Antibody Fv variants against a Roadblock/LAMTOR2 domain-containing protein

The target was a Roadblock/LAMTOR2 domain-containing protein from Mycobacteriaceae: MSVSWRETASDDCQADFDALLDECIGIAANNLVRNWGLDPTAIAVDARGGKSVVMAEDSHGLSSREELVNSLRSSASAIRSFAIVSRVSDDSADTLIEIHLEHRDIAIQMVFPYEIPDSATFDLGTPRSAVADHRLFTREYR

The starting Fv, with its heavy (HC) and light (LC) chains each numbered sequentially, was: VH: QVQLVQSGAEVKKPGASVKVSCKAFGYTSNKYIMHWVRQAPGQGLEWVGWILFNSDITNYAQKFQGRVTMTRDTSISTAYMELSRLRSDDTAVYYCARAIRYITGFDIWGQGTMVTVSS VL: DIQMTQSPSSVSASVGDRVTIACRASESIGKALNWYQQRPGKAPQLLIYAADRLESGVPSRFSGSGSGTDFTLTINSLQPEDFATYYCQQSTYSPNTFGGGTKLEIK

Predicted complex (target, then binder):
Amino acid sequence: MSVSWRETASDDCQADFDALLDECIGIAANNLVRNWGLDPTAIAVDARGGKSVVMAEDSHGLSSREELVNSLRSSASAIRSFAIVSRVSDDSADTLIEIHLEHRDIAIQMVFPYEIPDSATFDLGTPRSAVADHRLFTREYR
Amino acid sequence: QVQLVQSGAEVKKPGASVKVSCKAFGYTSNKYIMHWVRQAPGQGLEWVGWILFNSDITNYAQKFQGRVTMTRDTSISTAYMELSRLRSDDTAVYYCARAIRYITGFDIWGQGTMVTVSS
Amino acid sequence: DIQMTQSPSSVSASVGDRVTIACRASESIGKALNWYQQRPGKAPQLLIYAADRLESGVPSRFSGSGSGTDFTLTINSLQPEDFATYYCQQSTYSPNTFGGGTKLEIK
């Protein structure tokens, strides 16, 4: 069963998620069309609507997504929402991107199949979405 | 090893625009954030905004919103900052500065570009 | 905007002295606080990031501390090359505001 956050989340959360989603798709498209790979990247929105970006480095021994969340924890009280975009694979395909969207009230995981039919084109398929566990705004810290 | 080299000094009249370039030399990973910072003569540092170099996502200080445009050309490892409707209080040295993450600070800076706005 | 207040605005010291520069944020910024050194006519150079982490290649006589609103930069044995202006900068909120600077001069 898919999750329809566009109809159930607050207006402010939906606006943040729409913007974060568009930006994450842009990051994926720009890097993958150019065959640069896609290192996990976080975009955070502060309480005043300002944005910041954190990228993982491939050479770390730690999970790059855990590293991104740890980086955000140093400023967690100032962050109202964030997203993490990364390339993932499963049994069905190697051409998937995952976008984790998180607000204090809800976290959503979206997985998009994609295609790059030529050097100028990035085509997204229909995403699968689900409610996810919070990675930054955990219940223990609320 | 990584070096940021900026375009030369500019003299402009009020109301004009200026476009400053910042070219990366050495190891040129596309995985960084390019910030722009200015410094008026005898004054402190003022943050203008950033562009994500491996994408065209930008974030500008509200003071400059509507007057500044940051772009990049990944084929020549160059970032740009254009400031329009110049006025005399825009006279400053404009720096480009690299960050890998927003909390690591700006680890590599260009040499600066003096922009003078005078009648 | 977050205001970053540095003190003192200038300090005169001798080689070998210990110097401490303070930086206060108008609101809590966590630990996303950076310190820069700027020599006359040169671009700034990063010294400390995340309040207390030393940038690669920076001498161990430099250290940073603090969290929330109050931060310090310490130079534990002033050297001739340390005469410069020092800036703090917060990177928690947009715009990423700088302090007003502290000019360190030889006595």

All structures and outcomes below were predicted by a model, and none was checked by experiment.

Trial 1 made LC N96R in CDR-L3, where the asparagine had no consistent contact with the target. Predicted binding was reduced, and the starting design remained the incumbent. The variant could not be placed reliably on the target, so contacts offered no explanation, though a long, charged arginine may have been hard to accommodate.

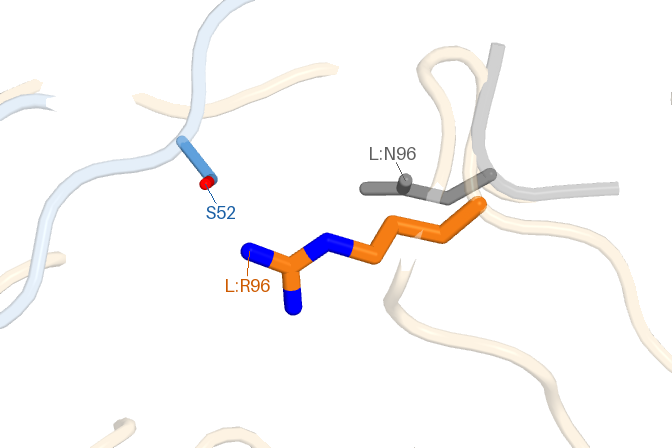
LC N96R is shown near target S52, with the old side chain gray, the new one orange and the target blue. Each close-up shows one of several predicted models, with close polar atoms joined by dashes; the text counts only contacts that most of the models share.

Trial 2 tested LC Y93H, replacing a CDR-L3 tyrosine that lay against target D46, R48 and A78. The variant was inferior by the score. Its binding geometry was uncertain, but the smaller, more polar histidine ring probably covered this patch less well.

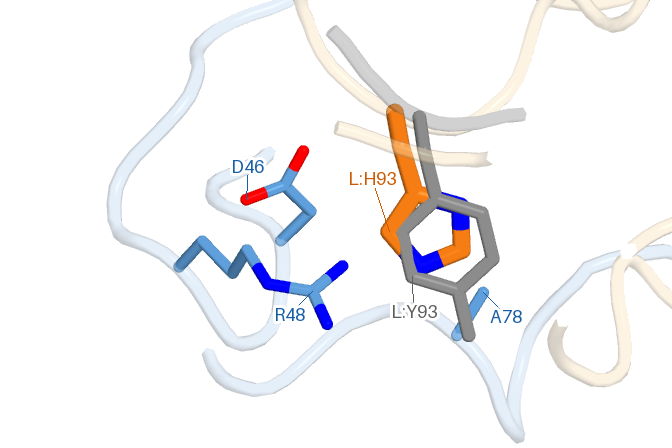
LC Y93H is shown with target D46, R48 and A78.

Trial 3 combined HC N54D with LC G30D. HC N54, in CDR-H2, hydrogen-bonded to target N31 through both backbone and side chain and rested against target W36, while LC G30, in CDR-L1, only grazed target S74. The pair reduced predicted binding and gave no dependable pose. Aspartate lacks asparagine's hydrogen-bond-donating amide, which may have mattered at target N31, but neither substitution was tested alone.

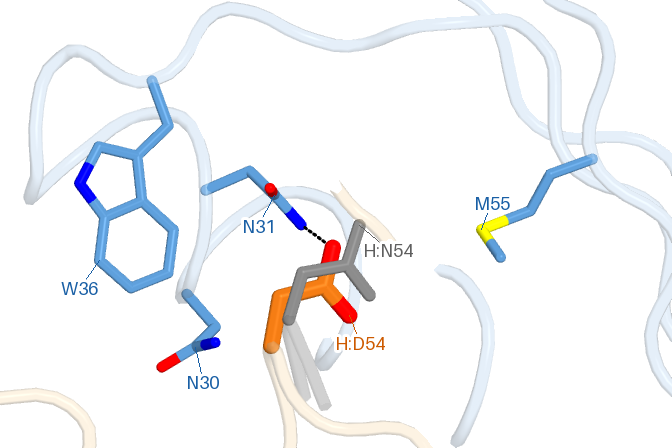
HC N54D is shown with target N30, N31, W36 and M55.

Trial 4 paired HC I57Y in CDR-H2 with HC Y102H in CDR-H3. The isoleucine had contacted target E23 and I27 on a helix, and the tyrosine had contacted target V54 on a strand. By the score, this variant was inferior to the incumbent. No trustworthy complex emerged, leaving both crowding at HC 57 and lost aromatic surface at HC 102 as possible causes.

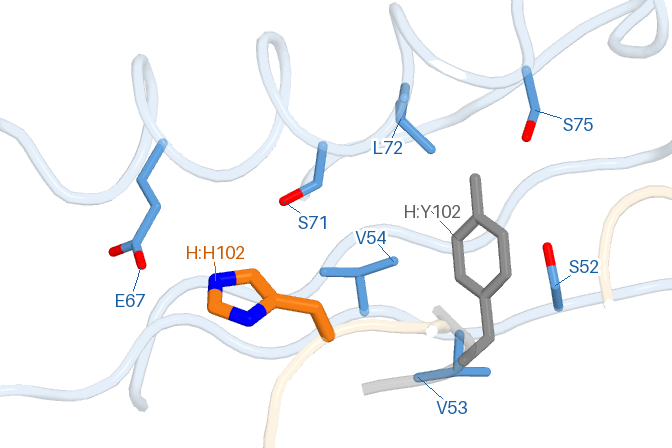
HC Y102H, overlaid on the incumbent's pose, is shown with target S52, V53, V54, E67, S71, L72 and S75.

Trial 5 introduced HC W50D and HC S55T, both in CDR-H2. The tryptophan lay along target K51, S52 and V53 and hydrogen-bonded to the K51 backbone, while the serine touched target I27. Predicted binding was greatly reduced. The new contacts could not be established. Exchanging a broad indole for a small carboxylate plausibly removed much of the packing on the strand, although the threonine may also have contributed.

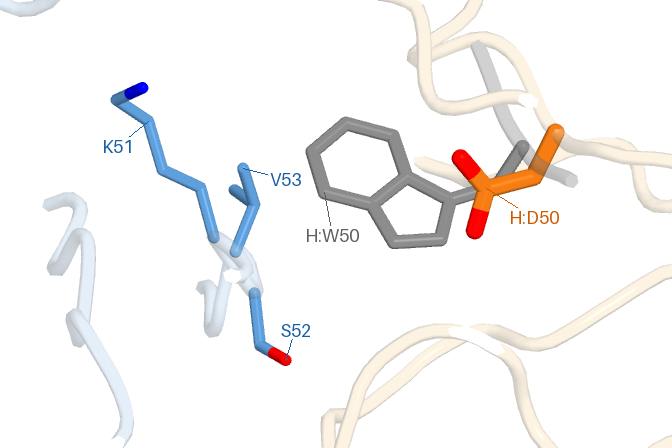
HC W50D is shown with target K51, S52 and V53.

Trial 6 made HC Y32G in CDR-H1 and LC I29V in CDR-L1. The original residues only brushed target M55 and S75, respectively. The result was inferior by the score, so the starting design still stood. The variant had no reliable pose. Both substitutions removed bulk that may have supported the binder's own loops.

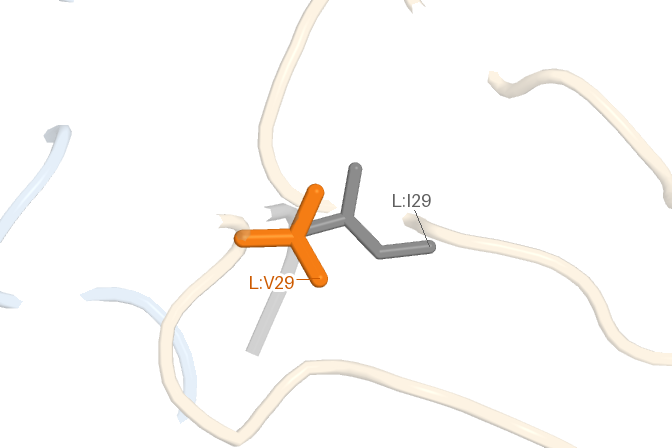
LC I29V is shown, with no target residue near enough to draw.

Trial 7 tested HC I103L in CDR-H3, where the isoleucine made only glancing contact with target S71. Predicted binding was greatly improved, and the variant became the incumbent. The leucine itself merely skimmed target S74, but hydrogen bonds appeared elsewhere, from the HC T58 backbone to target K51 and from HC Y102 to target S75. Leucine has the same size as isoleucine but branches farther from the backbone, so the benefit was probably indirect, perhaps through better seating of the loop.

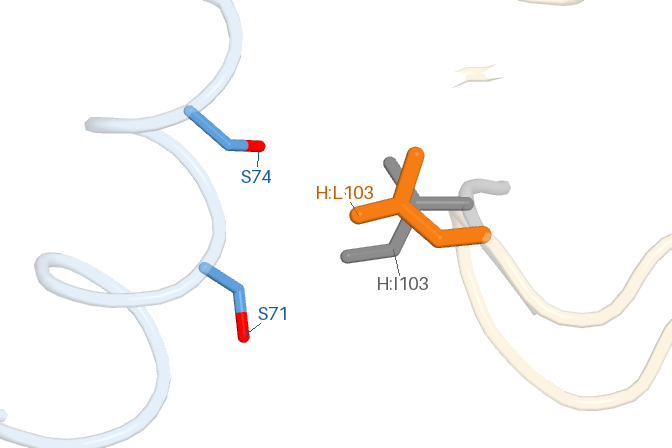
HC I103L is shown with target S71 and S74.

Trial 8, with HC I103L carried forward, made LC Y93R at the tyrosine covering target D46, R48 and A78. This was far inferior by the score. Although the model could not settle on a pose, the chemistry suggested a reason: arginine gave up the aromatic face and could have brought positive charge close to target R48, outweighing any attraction to target D46.

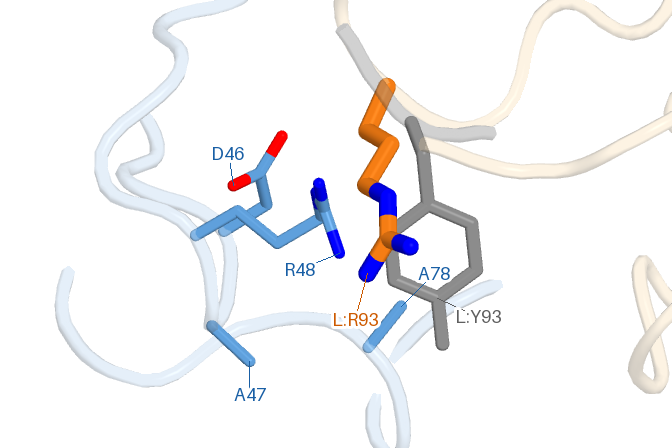
LC Y93R, overlaid on the incumbent's pose, is shown with target D46, A47, R48 and A78.

Trial 9 joined HC N54L to LC Y93R, altering both the asparagine beside target N31 and W36 and the tyrosine beside target D46, R48 and A78. A large reduction in predicted binding followed, with no credible docking arrangement. Leucine could not have kept the side-chain hydrogen bond to target N31. However, LC Y93R had been very costly alone, so the effect of HC N54L remained unknown.

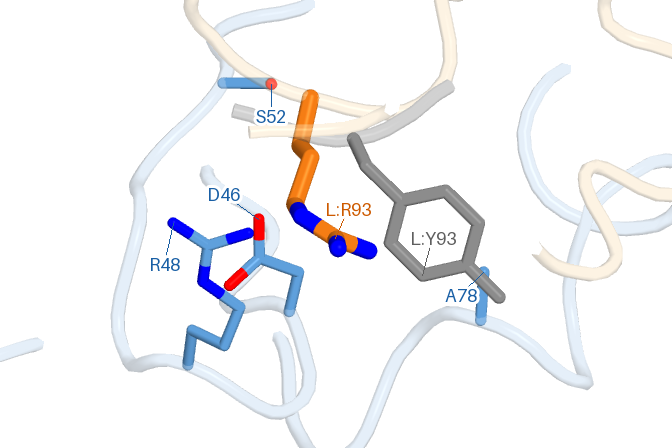
LC Y93R is shown with target D46, R48, S52 and A78.

Trial 10 combined HC N59L with HC Y102F. The CDR-H2 asparagine touched target K51 and hydrogen-bonded to its backbone. The tyrosine now lay against target S52 and V54 and hydrogen-bonded to target S75. The score placed the variant as far inferior to the incumbent, and its interface was unresolved. Both replacements removed hydrogen-bonding groups, a plausible cost that could not be assigned to either position.

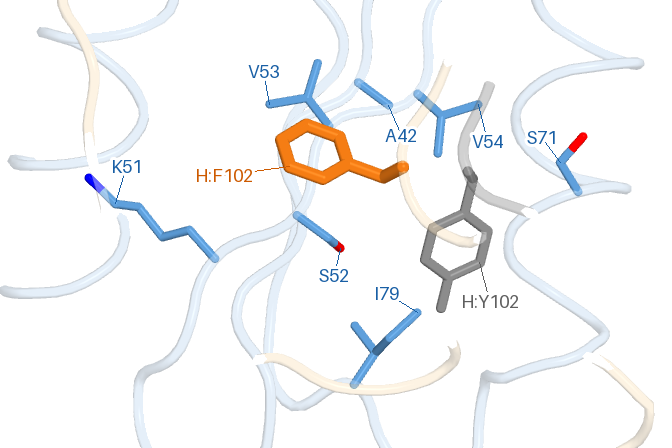
HC Y102F, overlaid on the incumbent's pose, is shown with target A42, K51, S52, V53, V54, S71 and I79.

Trial 11 changed neighbors in CDR-H2, with HC I57L and HC T58N. The isoleucine sat against target E23 and I27, and the threonine's backbone hydrogen-bonded to target K51. Predicted binding was improved, and both substitutions entered the incumbent. HC L57 kept target E23 and exchanged I27 for I43 on a strand, whereas HC N58 had no persistent target contact. Leucine may have fitted better between helix and strand, though its contribution was not isolated. The backbone bond at HC 58 appeared dispensable in this setting.

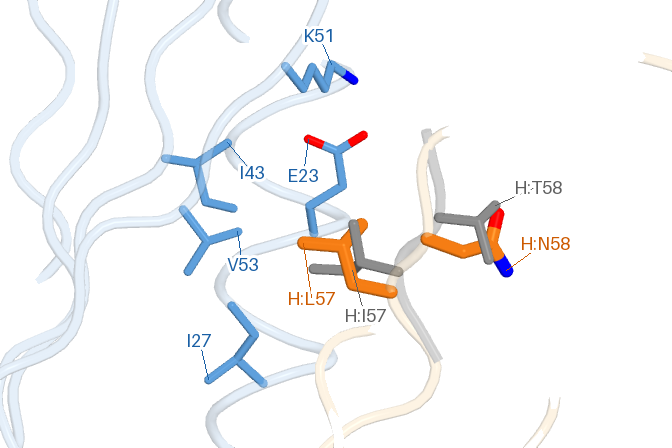
HC I57L and HC T58N are shown with target E23, I27, I43, K51 and V53.

Trial 12 made HC N59Y and HC R101N. The asparagine hydrogen-bonded to the target K51 backbone, and the CDR-H3 arginine lay against target E57 in a salt bridge. The pair was superior by the score and was carried forward. HC Y59 now rested on target G50 and K51, and HC N101 on target V54. New packing also appeared between HC Y102 and target S75, HC L103 and target S71, and LC I2 and target R48. An aromatic ring can lie flat over the backbone exposed at a glycine, and the broader packing may have outweighed the lost polar bonds. Neither substitution could be credited separately.

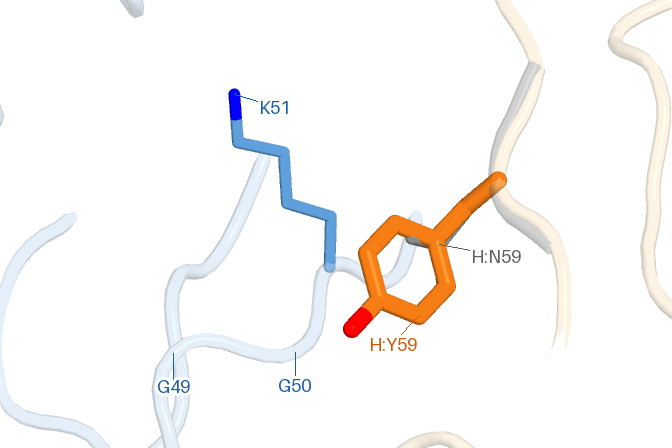
HC N59Y is shown with target G49, G50 and K51.

Trial 13 coupled HC L52K with the reversion HC Y59N. The CDR-H2 leucine nestled among target I27, V53 and M55, and the tyrosine covered target G50 and K51. Predicted binding was sharply reduced, and the incumbent was retained. No reliable complex was obtained. Burying a lysine's charge in that hydrophobic patch was a likely penalty, possibly compounded by removing the ring at HC 59.

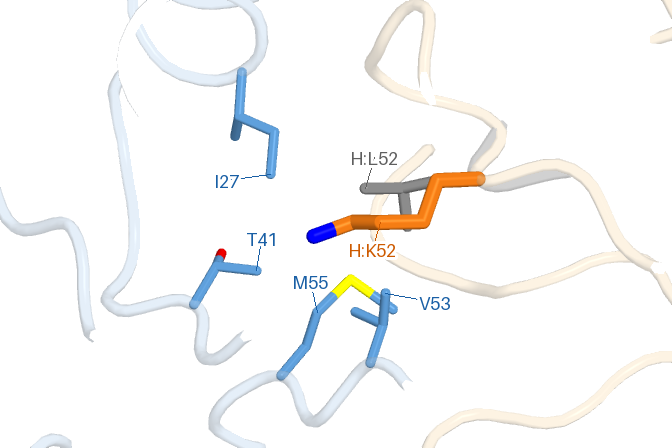
HC L52K, overlaid on the incumbent's pose, is shown with target I27, T41, V53 and M55.

Trial 14 tested LC S91K in CDR-L3, where the serine scarcely reached target S52. The variant proved far inferior by the score. The lysine found no stable target partner, and LC I2 lost its contact with target R48. These small changes did not fully explain the result, though the longer, charged side chain may have disturbed nearby loops.

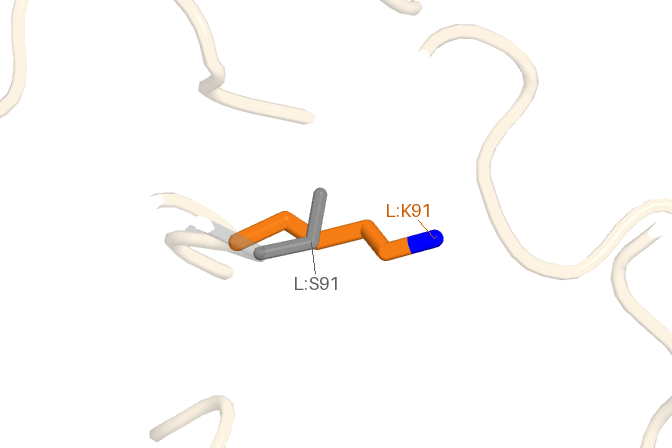
LC S91K is shown, with no target residue near enough to draw.

The best design overall came from trial 12 and carried HC I57L, T58N, N59Y, R101N and I103L, with the LC unaltered. It was far superior to the start by the score, and its interface was modelled with confidence. Its sequence was: VH: QVQLVQSGAEVKKPGASVKVSCKAFGYTSNKYIMHWVRQAPGQGLEWVGWILFNSDLNYYAQKFQGRVTMTRDTSISTAYMELSRLRSDDTAVYYCARAINYLTGFDIWGQGTMVTVSS VL: DIQMTQSPSSVSASVGDRVTIACRASESIGKALNWYQQRPGKAPQLLIYAADRLESGVPSRFSGSGSGTDFTLTINSLQPEDFATYYCQQSTYSPNTFGGGTKLEIK

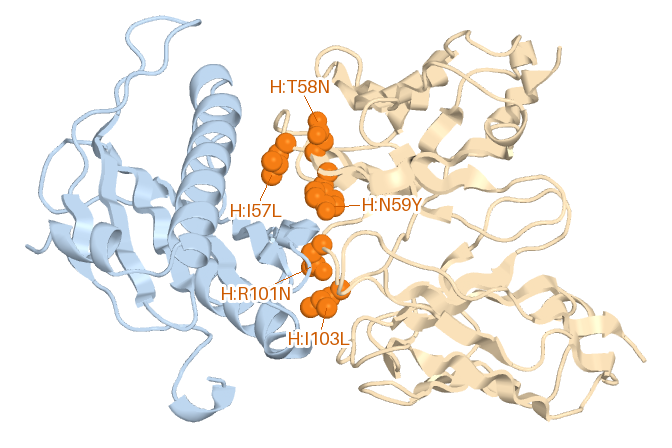
The whole final complex is shown with the target pale blue, the binder pale orange and the side chains that differ from the start as orange spheres.

Taken together, the predictions favored aromatic and hydrophobic coverage of the target strand from G50 to M55. HC W50, Y59 and Y102 supplied the rings, with hydrogen bonds from HC W50 to the target K51 backbone and from HC Y102 to target S75 and the V53 backbone. Aliphatic HC I33 and L52 covered target V53 and M55. Leucine was preferred to isoleucine at HC 103, the only gain traced to a single substitution, while HC L57 with N58 and HC Y59 with N101 were favored as pairs.

Around that core, the preferred design kept an amide at HC 54 for target N31 and a tyrosine at LC 93 for target D46, R48 and A78. It also retained hydrogen bonds from LC S94 to target D46 and K51, and salt bridges from HC K31 to target D39 and LC E27 to target R48, though these positions were never varied. The predictions argued against histidine or arginine at LC 93, lysine at LC 91 and arginine at LC 96. Less directly, the paired trials disfavored charge at HC 50, 52 or 54, replacing the tyrosine at HC 102, and trimming HC Y32 and LC I29 together.